# An antibody Fv against sirohydrochlorin cobaltochelatase

The target was sirohydrochlorin cobaltochelatase from unclassified Candidatus Omnitrophota.

Target sequence: MKRAVVLIGHGSHLTKADDAIGRVVYSLRKKEPDTVVEIAFLEIRSPNIPESIELVLSQGAEEVVLVPYFVQTGRHVVEDVPKIVSEAQAKHPGEKIRLAEYLGFDERIVSVVYDRIRKARER

Starting Fv, numbered sequentially along each chain: VH: EVQLVESGGGLVQPGGSLRLSCAASGFKSKNGLMHWVRQAPGKGLEWVGWIITKSGSTDYADSVKGRFTISADTSKNTAYLQMNSLRAEDTAVYYCARQEFKVFYWGQGTLVTVSS VL: DIQMTQSPSSLSASVGDRVTITCRASQDIFGQLAWYQQKPGKAPKLLIYSDDNLQSGVPSRFSGSGSGTDFTLTISSLQPEDFATYYCQQRLSRRFTFGQGTKVEIK

The two are predicted to dock like this:
């Protein structure tokens, strides 16, 4: 099955603001070499979410999973992203378009926070 | 066997029109993302535009916007490039290209010469 | 649009040489970078996609690397059939843009 994953970032005018999500994309491509992995943005930068969905479907993807790259909940997680994805599904009624849960909480995030605390204390 | 074949190139006077065709065969889906890319003699590659054949959505390079139109006939697996108001700088080999998932397929190209 | 700047514009090398070609994007393209080889009178041939993925059938002496805005195509040991022009292409935007090309010539 030809699968695509689209990580959703916020978007920013700042140069290199999306370096972290870009590194995740690179790692996912290595772990999943047969999967298309792309980035879409809610605001400011292209591609936006509808453009990215249409792009991967037009390339022959048979399944698209969108992952909101957000740790904190908010209007984007609760309202904006689900609405945009729902509207995209309506435009592609026979296509498999799935919205995953946002990143939110995971024990692995606690470990990252602890590493950052440790490194700051070691200055 | 996957194949893209361009046709319709030739000699045309400035201000004239020409229609190129790109016939696709051997692809799993009749729908896809089709591009036109051109290369002027001795120059590099320049993207011209694309069409999403399922929706008919298109986009164009600024250098050709308003003069060129991309269309598709999915029943014939063929994309078209209608070129109007041709200029000398439009002289190039025109390639069609189709993206199929992670892979890009190219045709052999067709030469368009715009000269009085 | 995203501008792609390729360097050098040409180079001379001998068979067996290690060759590197660089490509810089005007903004982060998240590894959506392809490399093509083109010989006179032929269509471009895809070598590398998604910055470091080797296209099927392409010899392993070709490799890609890079991140953010800076990318490199490497030919580890140049062969006679590798004398050609090479192009980078960004694929983040569907409005594709190409580098101006790098001609690799026999020394």
């Amino acid at each position: 099955m030809k699968r695509a994953v689209v990580l959703i970032g916020h978007g920013s005018h700042l140069t290199k603001a999306d370096d972290a999500i870009g590194r995740v994309v690179y790692s996912l491509r290595k772990k999943e070499p047969d999967t298309v992995v792309e980035i879409a943005f809610l605001e400011i930068r292209s591609p936006n979410i509808p453009e990215s969905i249409e792009l991967v479907l037009s390339q022959g993807a048979e399944e698209v999973v969108l992952v909101p790259y957000f740790v904190q909940t908010g209007r984007h997680v609760v309202e904006d992203v689900p609405k945009i994805v729902s509207e995209a599904q309506a435009k592609h009624p026979g296509e498999k378009i799935r919205l995953a849960e946002y990143l939110g909480f995971d024990e692995r995030i606690v470990s990252v926070v602890y590493d950052r605390i440790r490194k700051a204390r070691e200055r | 066997e996957v194949q893209l074949v361009e046709s319709g190139g030739g000699l045309v006077q400035p201000g004239g029109s020409l229609r190129l065709s790109c016939a696709a065969s051997g692809f799993k889906s009749k729908n896809g993302l089709m591009h036109w890319v051109r290369q002027a003699p001795g120059k590099g590659l320049e993207w011209v535009g694309w069409i999403i054949t399922k929706s008919g959505s298109t986009d164009y390079a600024d250098s050709v916007k308003g003069r060129f139109t991309i269309s598709a006939d999915t029943s014939k697996n063929t994309a078209y490039l209608q070129m109007n108001s041709l200029r000398a700088e439009d002289t190039a080999v025109y390639y069609c290209a189709r993206q199929e998932f992670k892979v890009f397929y190219w045709g052999q190209g067709t030469l368009v010469t715009v000269s009085s | 649009d995203i501008q792609m700047t390729q360097s050098p514009s040409s180079l001379s090398a001998s068979v067996g040489d290690r060759v590197t070609i660089t490509c810089r994007a005007s903004q982060d393209i998240f590894g959506q970078l392809a490399w093509y080889q083109q010989k006179p009178g032929k269509a471009p041939k895809l070598l590398i996609y998604s910055d470091d993925n080797l296209q099927s059938g392409v010899p392993s002496r070709f490799s890609g690397s890079g991140s953010g805005t800076d990318f490199t195509l490497t030919i580890s040991s140049l062969q006679p059939e590798d004398f050609a022009t090479y192009y980078c292409q960004q694929r983040l935007s569907r409005r594709f843009t190409f580098g101006q090309g790098t001609k690799v010539e026999i020394k």

All structures and effects on binding were predicted by computation, and none was measured.

## The light CDR2 and the heavy loops

The first round combined heavy Ser55Arg, heavy Lys102Tyr and light Asp52Phe. Heavy Ser55 had grazed target Glu54, while heavy Lys102 lay against target Val36 and hydrogen-bonded to the backbone of Pro33 and Thr35. Light Asp52 had a hydrogen bond to target Tyr26 and a salt bridge to Lys30. By the model, the variant was less likely to bind, so the starting design remained the incumbent. The arginine paired with target Glu54, but the aromatic rings offered only packing where there had been polar bonds, which may have outweighed that gain.

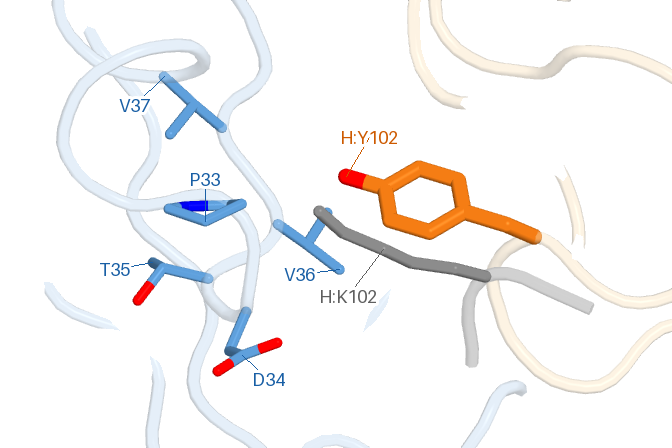
Heavy Lys102Tyr beside target Pro33 to Val37, with the old side chain gray, the new one orange and target residues blue. Dashes in these pictures mark polar contacts in a single prediction; the text counts only contacts that most of the models share.

Round two made the swaps heavy Leu33Trp, heavy Ser55Thr and light Asp52Leu. Heavy Leu33 had shared a backbone hydrogen bond with target Ser58, the serine bordered target Glu54, and the aspartate held target Tyr26 and Lys30. The model rated binding less likely. Tryptophan rested on target Leu55, Ser58 and Gln59 without the backbone bond, threonine changed little, and light Leu52 found no stable partner. Lost polar bonds were again a possible cause.

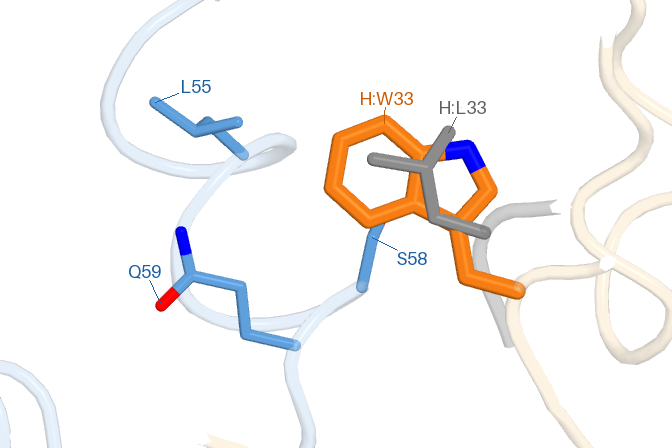
Heavy Leu33Trp with target Leu55, Ser58 and Gln59.

Light Asp52Lys, alone in round three, reversed the charge facing target Tyr26 and Lys30. Predicted binding was about as likely as before, and the incumbent stayed. The lysine only brushed target Tyr26, whose hydrogen bond passed to light Asp51. Light Asp52 therefore seemed dispensable, perhaps because its neighbor could compensate, and losing its bonds was not enough to explain the earlier results.

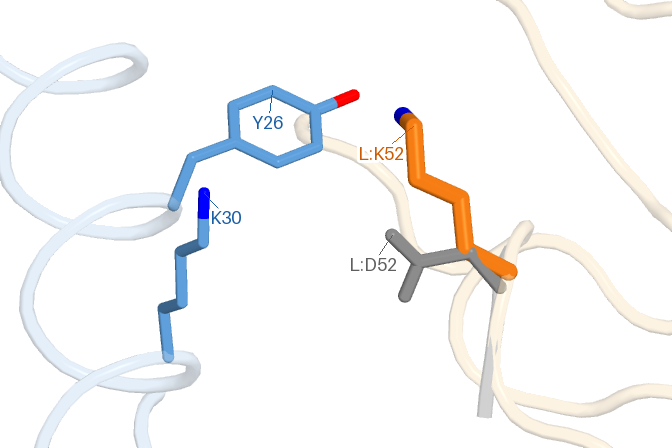
Light Asp52Lys with target Tyr26 and Lys30.

## The heavy chain along the Glu51 to Gln59 helix of the target

Round four brought heavy Lys30Ser, Ser57Arg and Glu100Gln. The lysine had no lasting contact, the serine skimmed target Glu54, and the glutamate formed a salt bridge with target Lys2. This design was more likely to bind, by the model, and became the incumbent. Heavy Arg57 formed salt bridges with target Glu51 and Glu54, whereas heavy Ser30 remained free and Gln100 hardly reached the target. Acids a helical turn apart suit a long, positively charged side chain, so arginine was the plausible contributor, although this round did not isolate it.

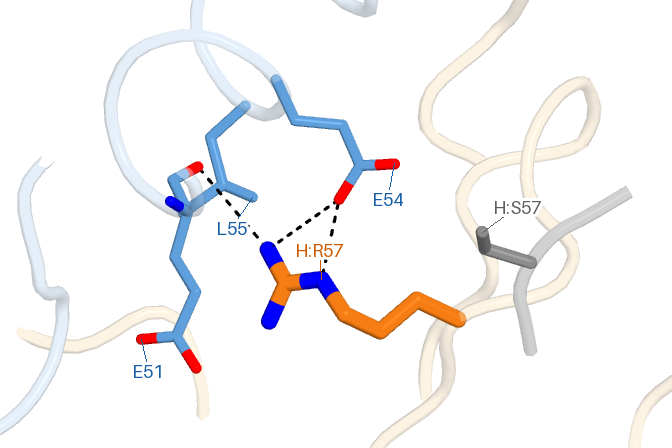
Heavy Ser57Arg with target Glu51, Glu54 and Leu55.

In round five, heavy Gly32Ala added a methyl group to a residue in marginal contact with target Ser58. The model judged binding more likely, and the swap was carried forward. Alanine's own contact was just as faint and did not explain the gain. Elsewhere, heavy Phe101 reached target Val56 and light Ser50 gained a backbone hydrogen bond with target Lys30, so a less flexible loop may have adjusted how the Fv sat.

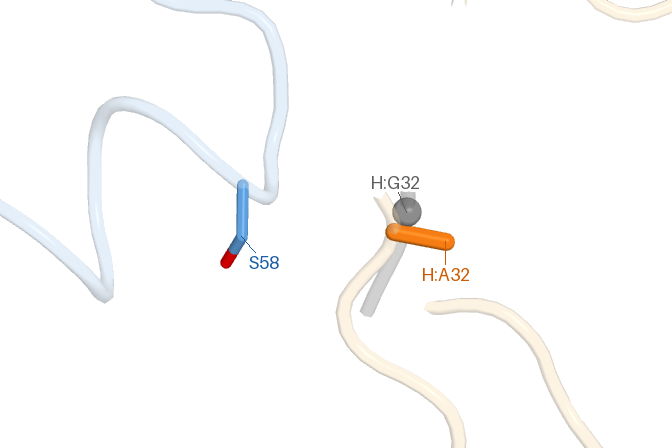
Heavy Gly32Ala beside target Ser58.

Heavy Ala32Leu, Arg57Thr and Gln99Met followed in round six. The alanine had bordered target Ser58, the arginine had paired with Glu51 and Glu54, and the glutamine had hydrogen-bonded to Gln59. Binding became far less likely in the model. The Fv shifted, threonine lost hold of the acids, methionine met target Gln59 without a hydrogen bond, and leucine added no real contact. The missing polar bonds probably mattered, though the swaps could not be judged separately.

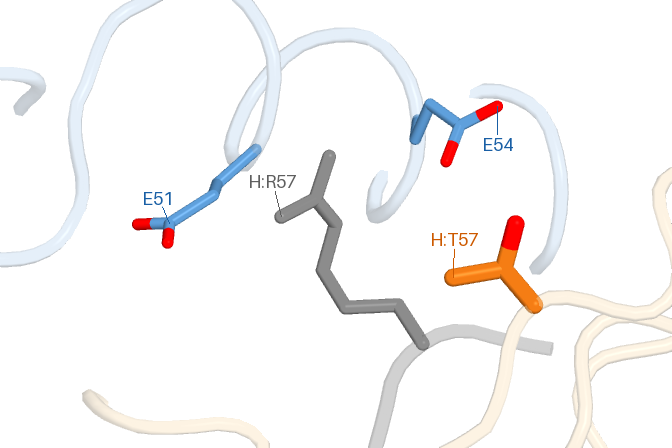
Heavy Arg57Thr with target Glu51 and Glu54.

Round seven joined heavy Arg57Tyr, heavy Lys102Ile and light Asp52Leu. These replaced, respectively, the partner of target Glu51 and Glu54, a loose neighbor of Pro33 and Thr35, and a salt bridge to Lys30. The model found this variant far less likely to bind than the incumbent. The Fv moved, tyrosine leaned on target Glu54, and neither aliphatic residue kept a stable contact. Removing charge pairs from both chains at once may have loosened the fit.

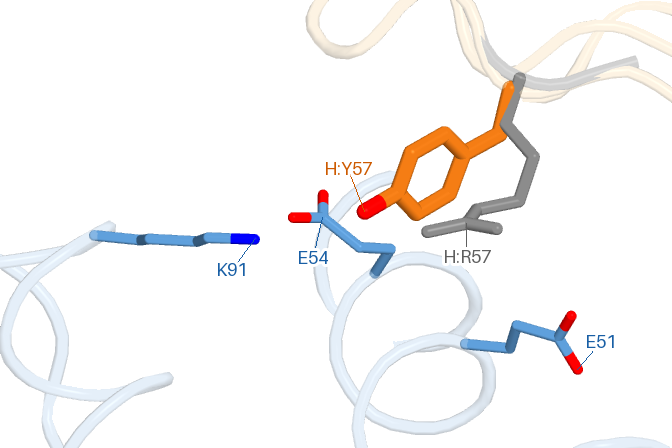
Heavy Arg57Tyr with target Glu51, Glu54 and Lys91.

## Charged contacts on the target helices

Round eight tested light Asp51Ser, at a residue that hydrogen-bonded to target Tyr26 and formed a salt bridge with Lys30. The swap left the design less likely to bind, by the model. Serine made no lasting contact, and light Ser50 also lost its bond to target Lys30. The position appeared to need the reach and charge of a carboxylate.

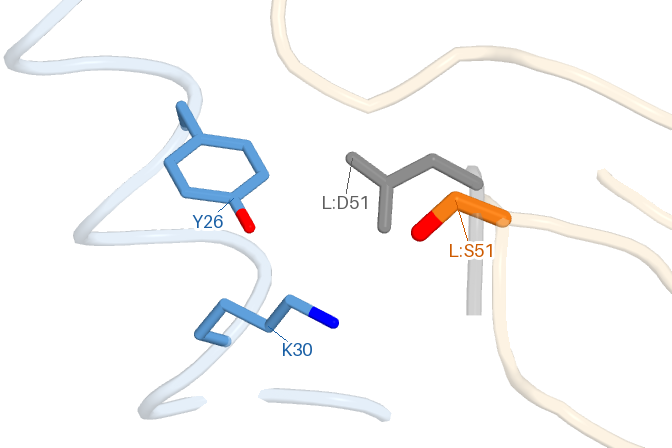
Light Asp51Ser with target Tyr26 and Lys30.

In round nine, heavy Arg57Tyr alone replaced the residue bridging target Glu51 and Glu54. Modelled binding was less likely. The ring still lay against both glutamates but could not form salt bridges, and heavy Ser55 lost its hydrogen bond to target Glu54. This suggested that the acidic patch rewarded positive charge more than mere coverage.

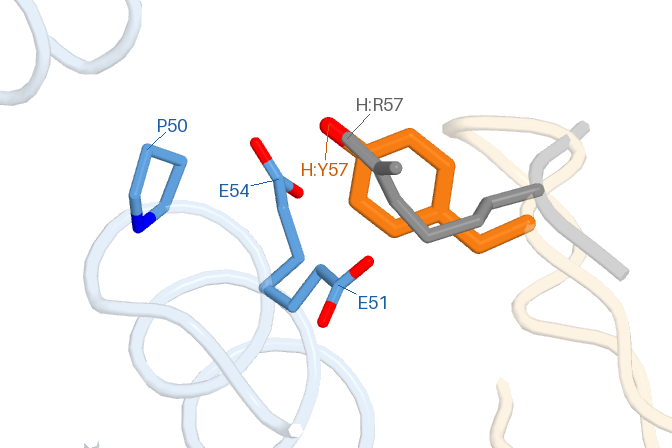
Heavy Arg57Tyr with target Pro50, Glu51 and Glu54.

## The CDR3 loops around target Gln59

Light Arg94Tyr, in round ten, altered a residue that formed a salt bridge with target Glu38 and rested on Leu55. By the model, the result was more likely to bind, and it became the incumbent. Tyrosine packed against both residues and hydrogen-bonded to target Glu38 and Gln59, while heavy Trp50 gained contact with target Leu55. A ring tipped with a hydroxyl probably suited this partly hydrophobic, partly polar surface better than a flexible cation.

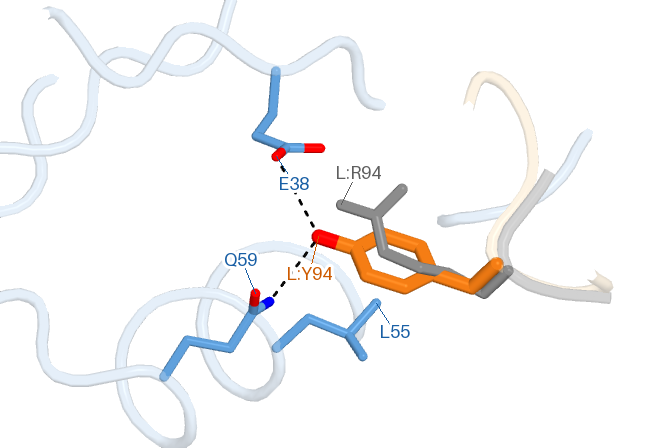
Light Arg94Tyr with target Glu38, Leu55 and Gln59.

Round eleven combined heavy Arg57Thr, Gln99Asn and Phe101Leu. The arginine had engaged target Glu51 and Glu54, the glutamine had bonded to Gln59, and the phenylalanine had sat among Lys2, Val36, Val56 and Gln59 to Ala61. The prediction was for a design less likely to bind. Asparagine preserved the hydrogen bond, but threonine gave up the salt bridges and leucine no longer reached target Val56 or Gly60. Either loss could have contributed.

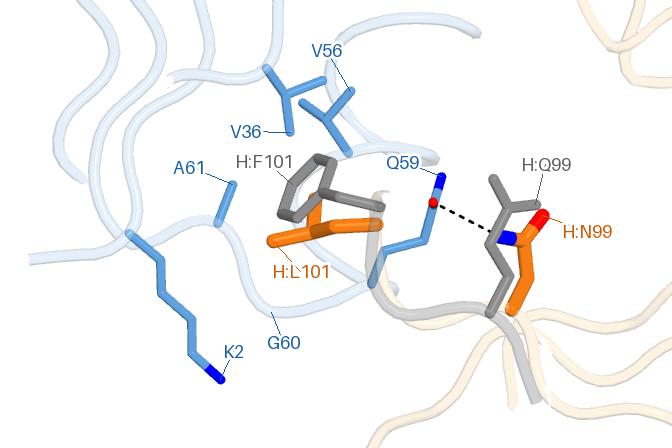
Heavy Phe101Leu and Gln99Asn with target Lys2, Val36, Val56 and Gln59 to Ala61.

Round twelve comprised heavy Phe101Leu, light Phe30Leu and light Asp51Ser. The heavy ring had occupied that same site, the light ring had covered target Asp19, Gly22 and Arg23, and the aspartate had held target Tyr26 and Lys30. According to the model, binding was far less likely. Both leucines covered less surface, the light one retaining only target Gly22, and serine again lacked a partner. Since the serine alone had cost less, reduced packing probably added to the damage.

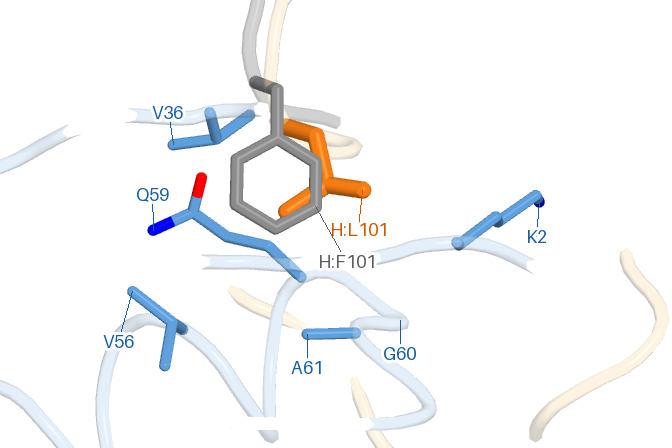
Heavy Phe101Leu with target Lys2, Val36, Val56 and Gln59 to Ala61.

## The light CDR1 near target Gly22 and Tyr26

In round thirteen, light Gly31Glu placed an acid where glycine had just reached target Tyr26. The model considered the variant less likely to bind. Glutamate only grazed target Gly22 and Tyr26, light Phe30 traded target Arg23 for Asp18, and heavy Lys102 and light Ser50 lost hydrogen bonds. The larger side chain may have disturbed the fit without gaining a bond of its own.

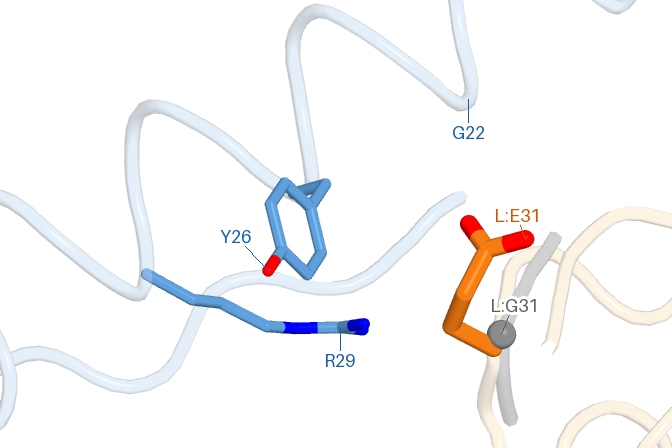
Light Gly31Glu with target Gly22, Tyr26 and Arg29, the old binder overlaid on the new pose.

Round fourteen introduced light Phe30Asp, Gly31Asn and Asp51Glu. The ring had lain on target Asp19, Gly22 and Arg23, the glycine near Tyr26, and the aspartate against Tyr26 and Lys30. By the model, this design was about as likely to bind as the incumbent, which was retained. Light Asp30 met target Tyr26 and paired with Arg29, light Asn31 rested on target Lys30, and light Glu51 kept the salt bridge to that lysine. The new contacts may have offset the loss of the ring.

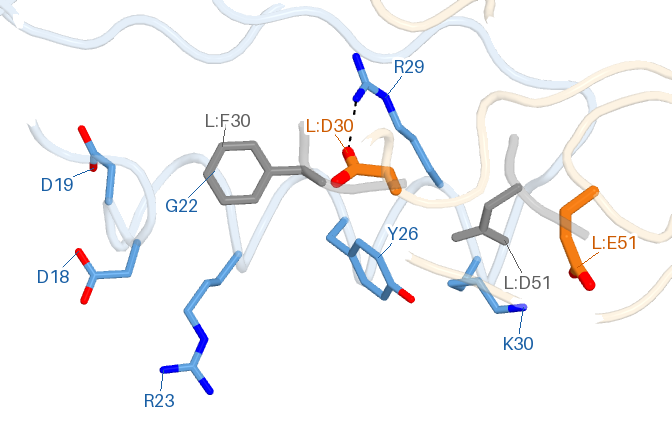
Light Phe30Asp and Asp51Glu with target Asp19, Gly22, Arg23, Tyr26, Arg29 and Lys30.

## The interface as a whole

The best design came from round ten and carried heavy Lys30Ser, Gly32Ala, Ser57Arg and Glu100Gln with light Arg94Tyr. By the model, it was far more likely to bind than the starting Fv, and its interface was predicted with confidence.

Final sequence: VH: EVQLVESGGGLVQPGGSLRLSCAASGFKSSNALMHWVRQAPGKGLEWVGWIITKSGRTDYADSVKGRFTISADTSKNTAYLQMNSLRAEDTAVYYCARQQFKVFYWGQGTLVTVSS VL: DIQMTQSPSSLSASVGDRVTITCRASQDIFGQLAWYQQKPGKAPKLLIYSDDNLQSGVPSRFSGSGSGTDFTLTISSLQPEDFATYYCQQRLSYRFTFGQGTKVEIK

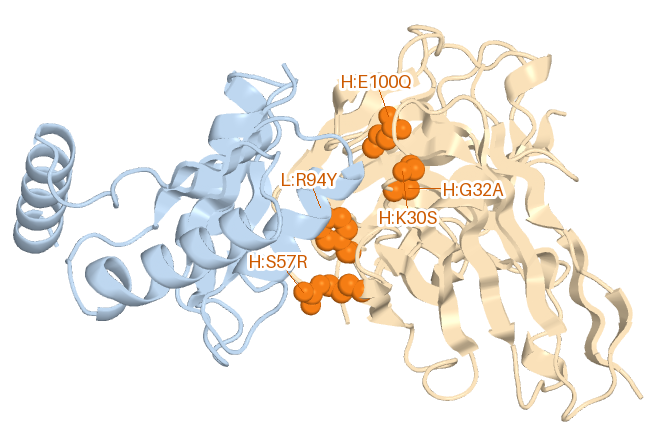
The final complex, with the target pale blue, the binder pale orange and side chains that differ from the start as orange spheres.

The predictions favored arginine at heavy 57 against target Glu51 and Glu54, an acid at light 51 against target Lys30, and tyrosine at light 94 among target Glu38, Leu55 and Gln59. They also preferred alanine to glycine at heavy 32. With evidence only from combined swaps, they supported phenylalanine at heavy 101 near target Val36 and Val56, and an amide at heavy 99 beside target Gln59.

Light 52 tolerated lysine, and light 30 accepted aspartate when other light residues changed with it. The predictions disfavored glutamate at light 31, neutral replacements at heavy 57 or light 51, and combinations that shrank interface rings to leucine or exchanged several polar contacts for hydrophobic ones.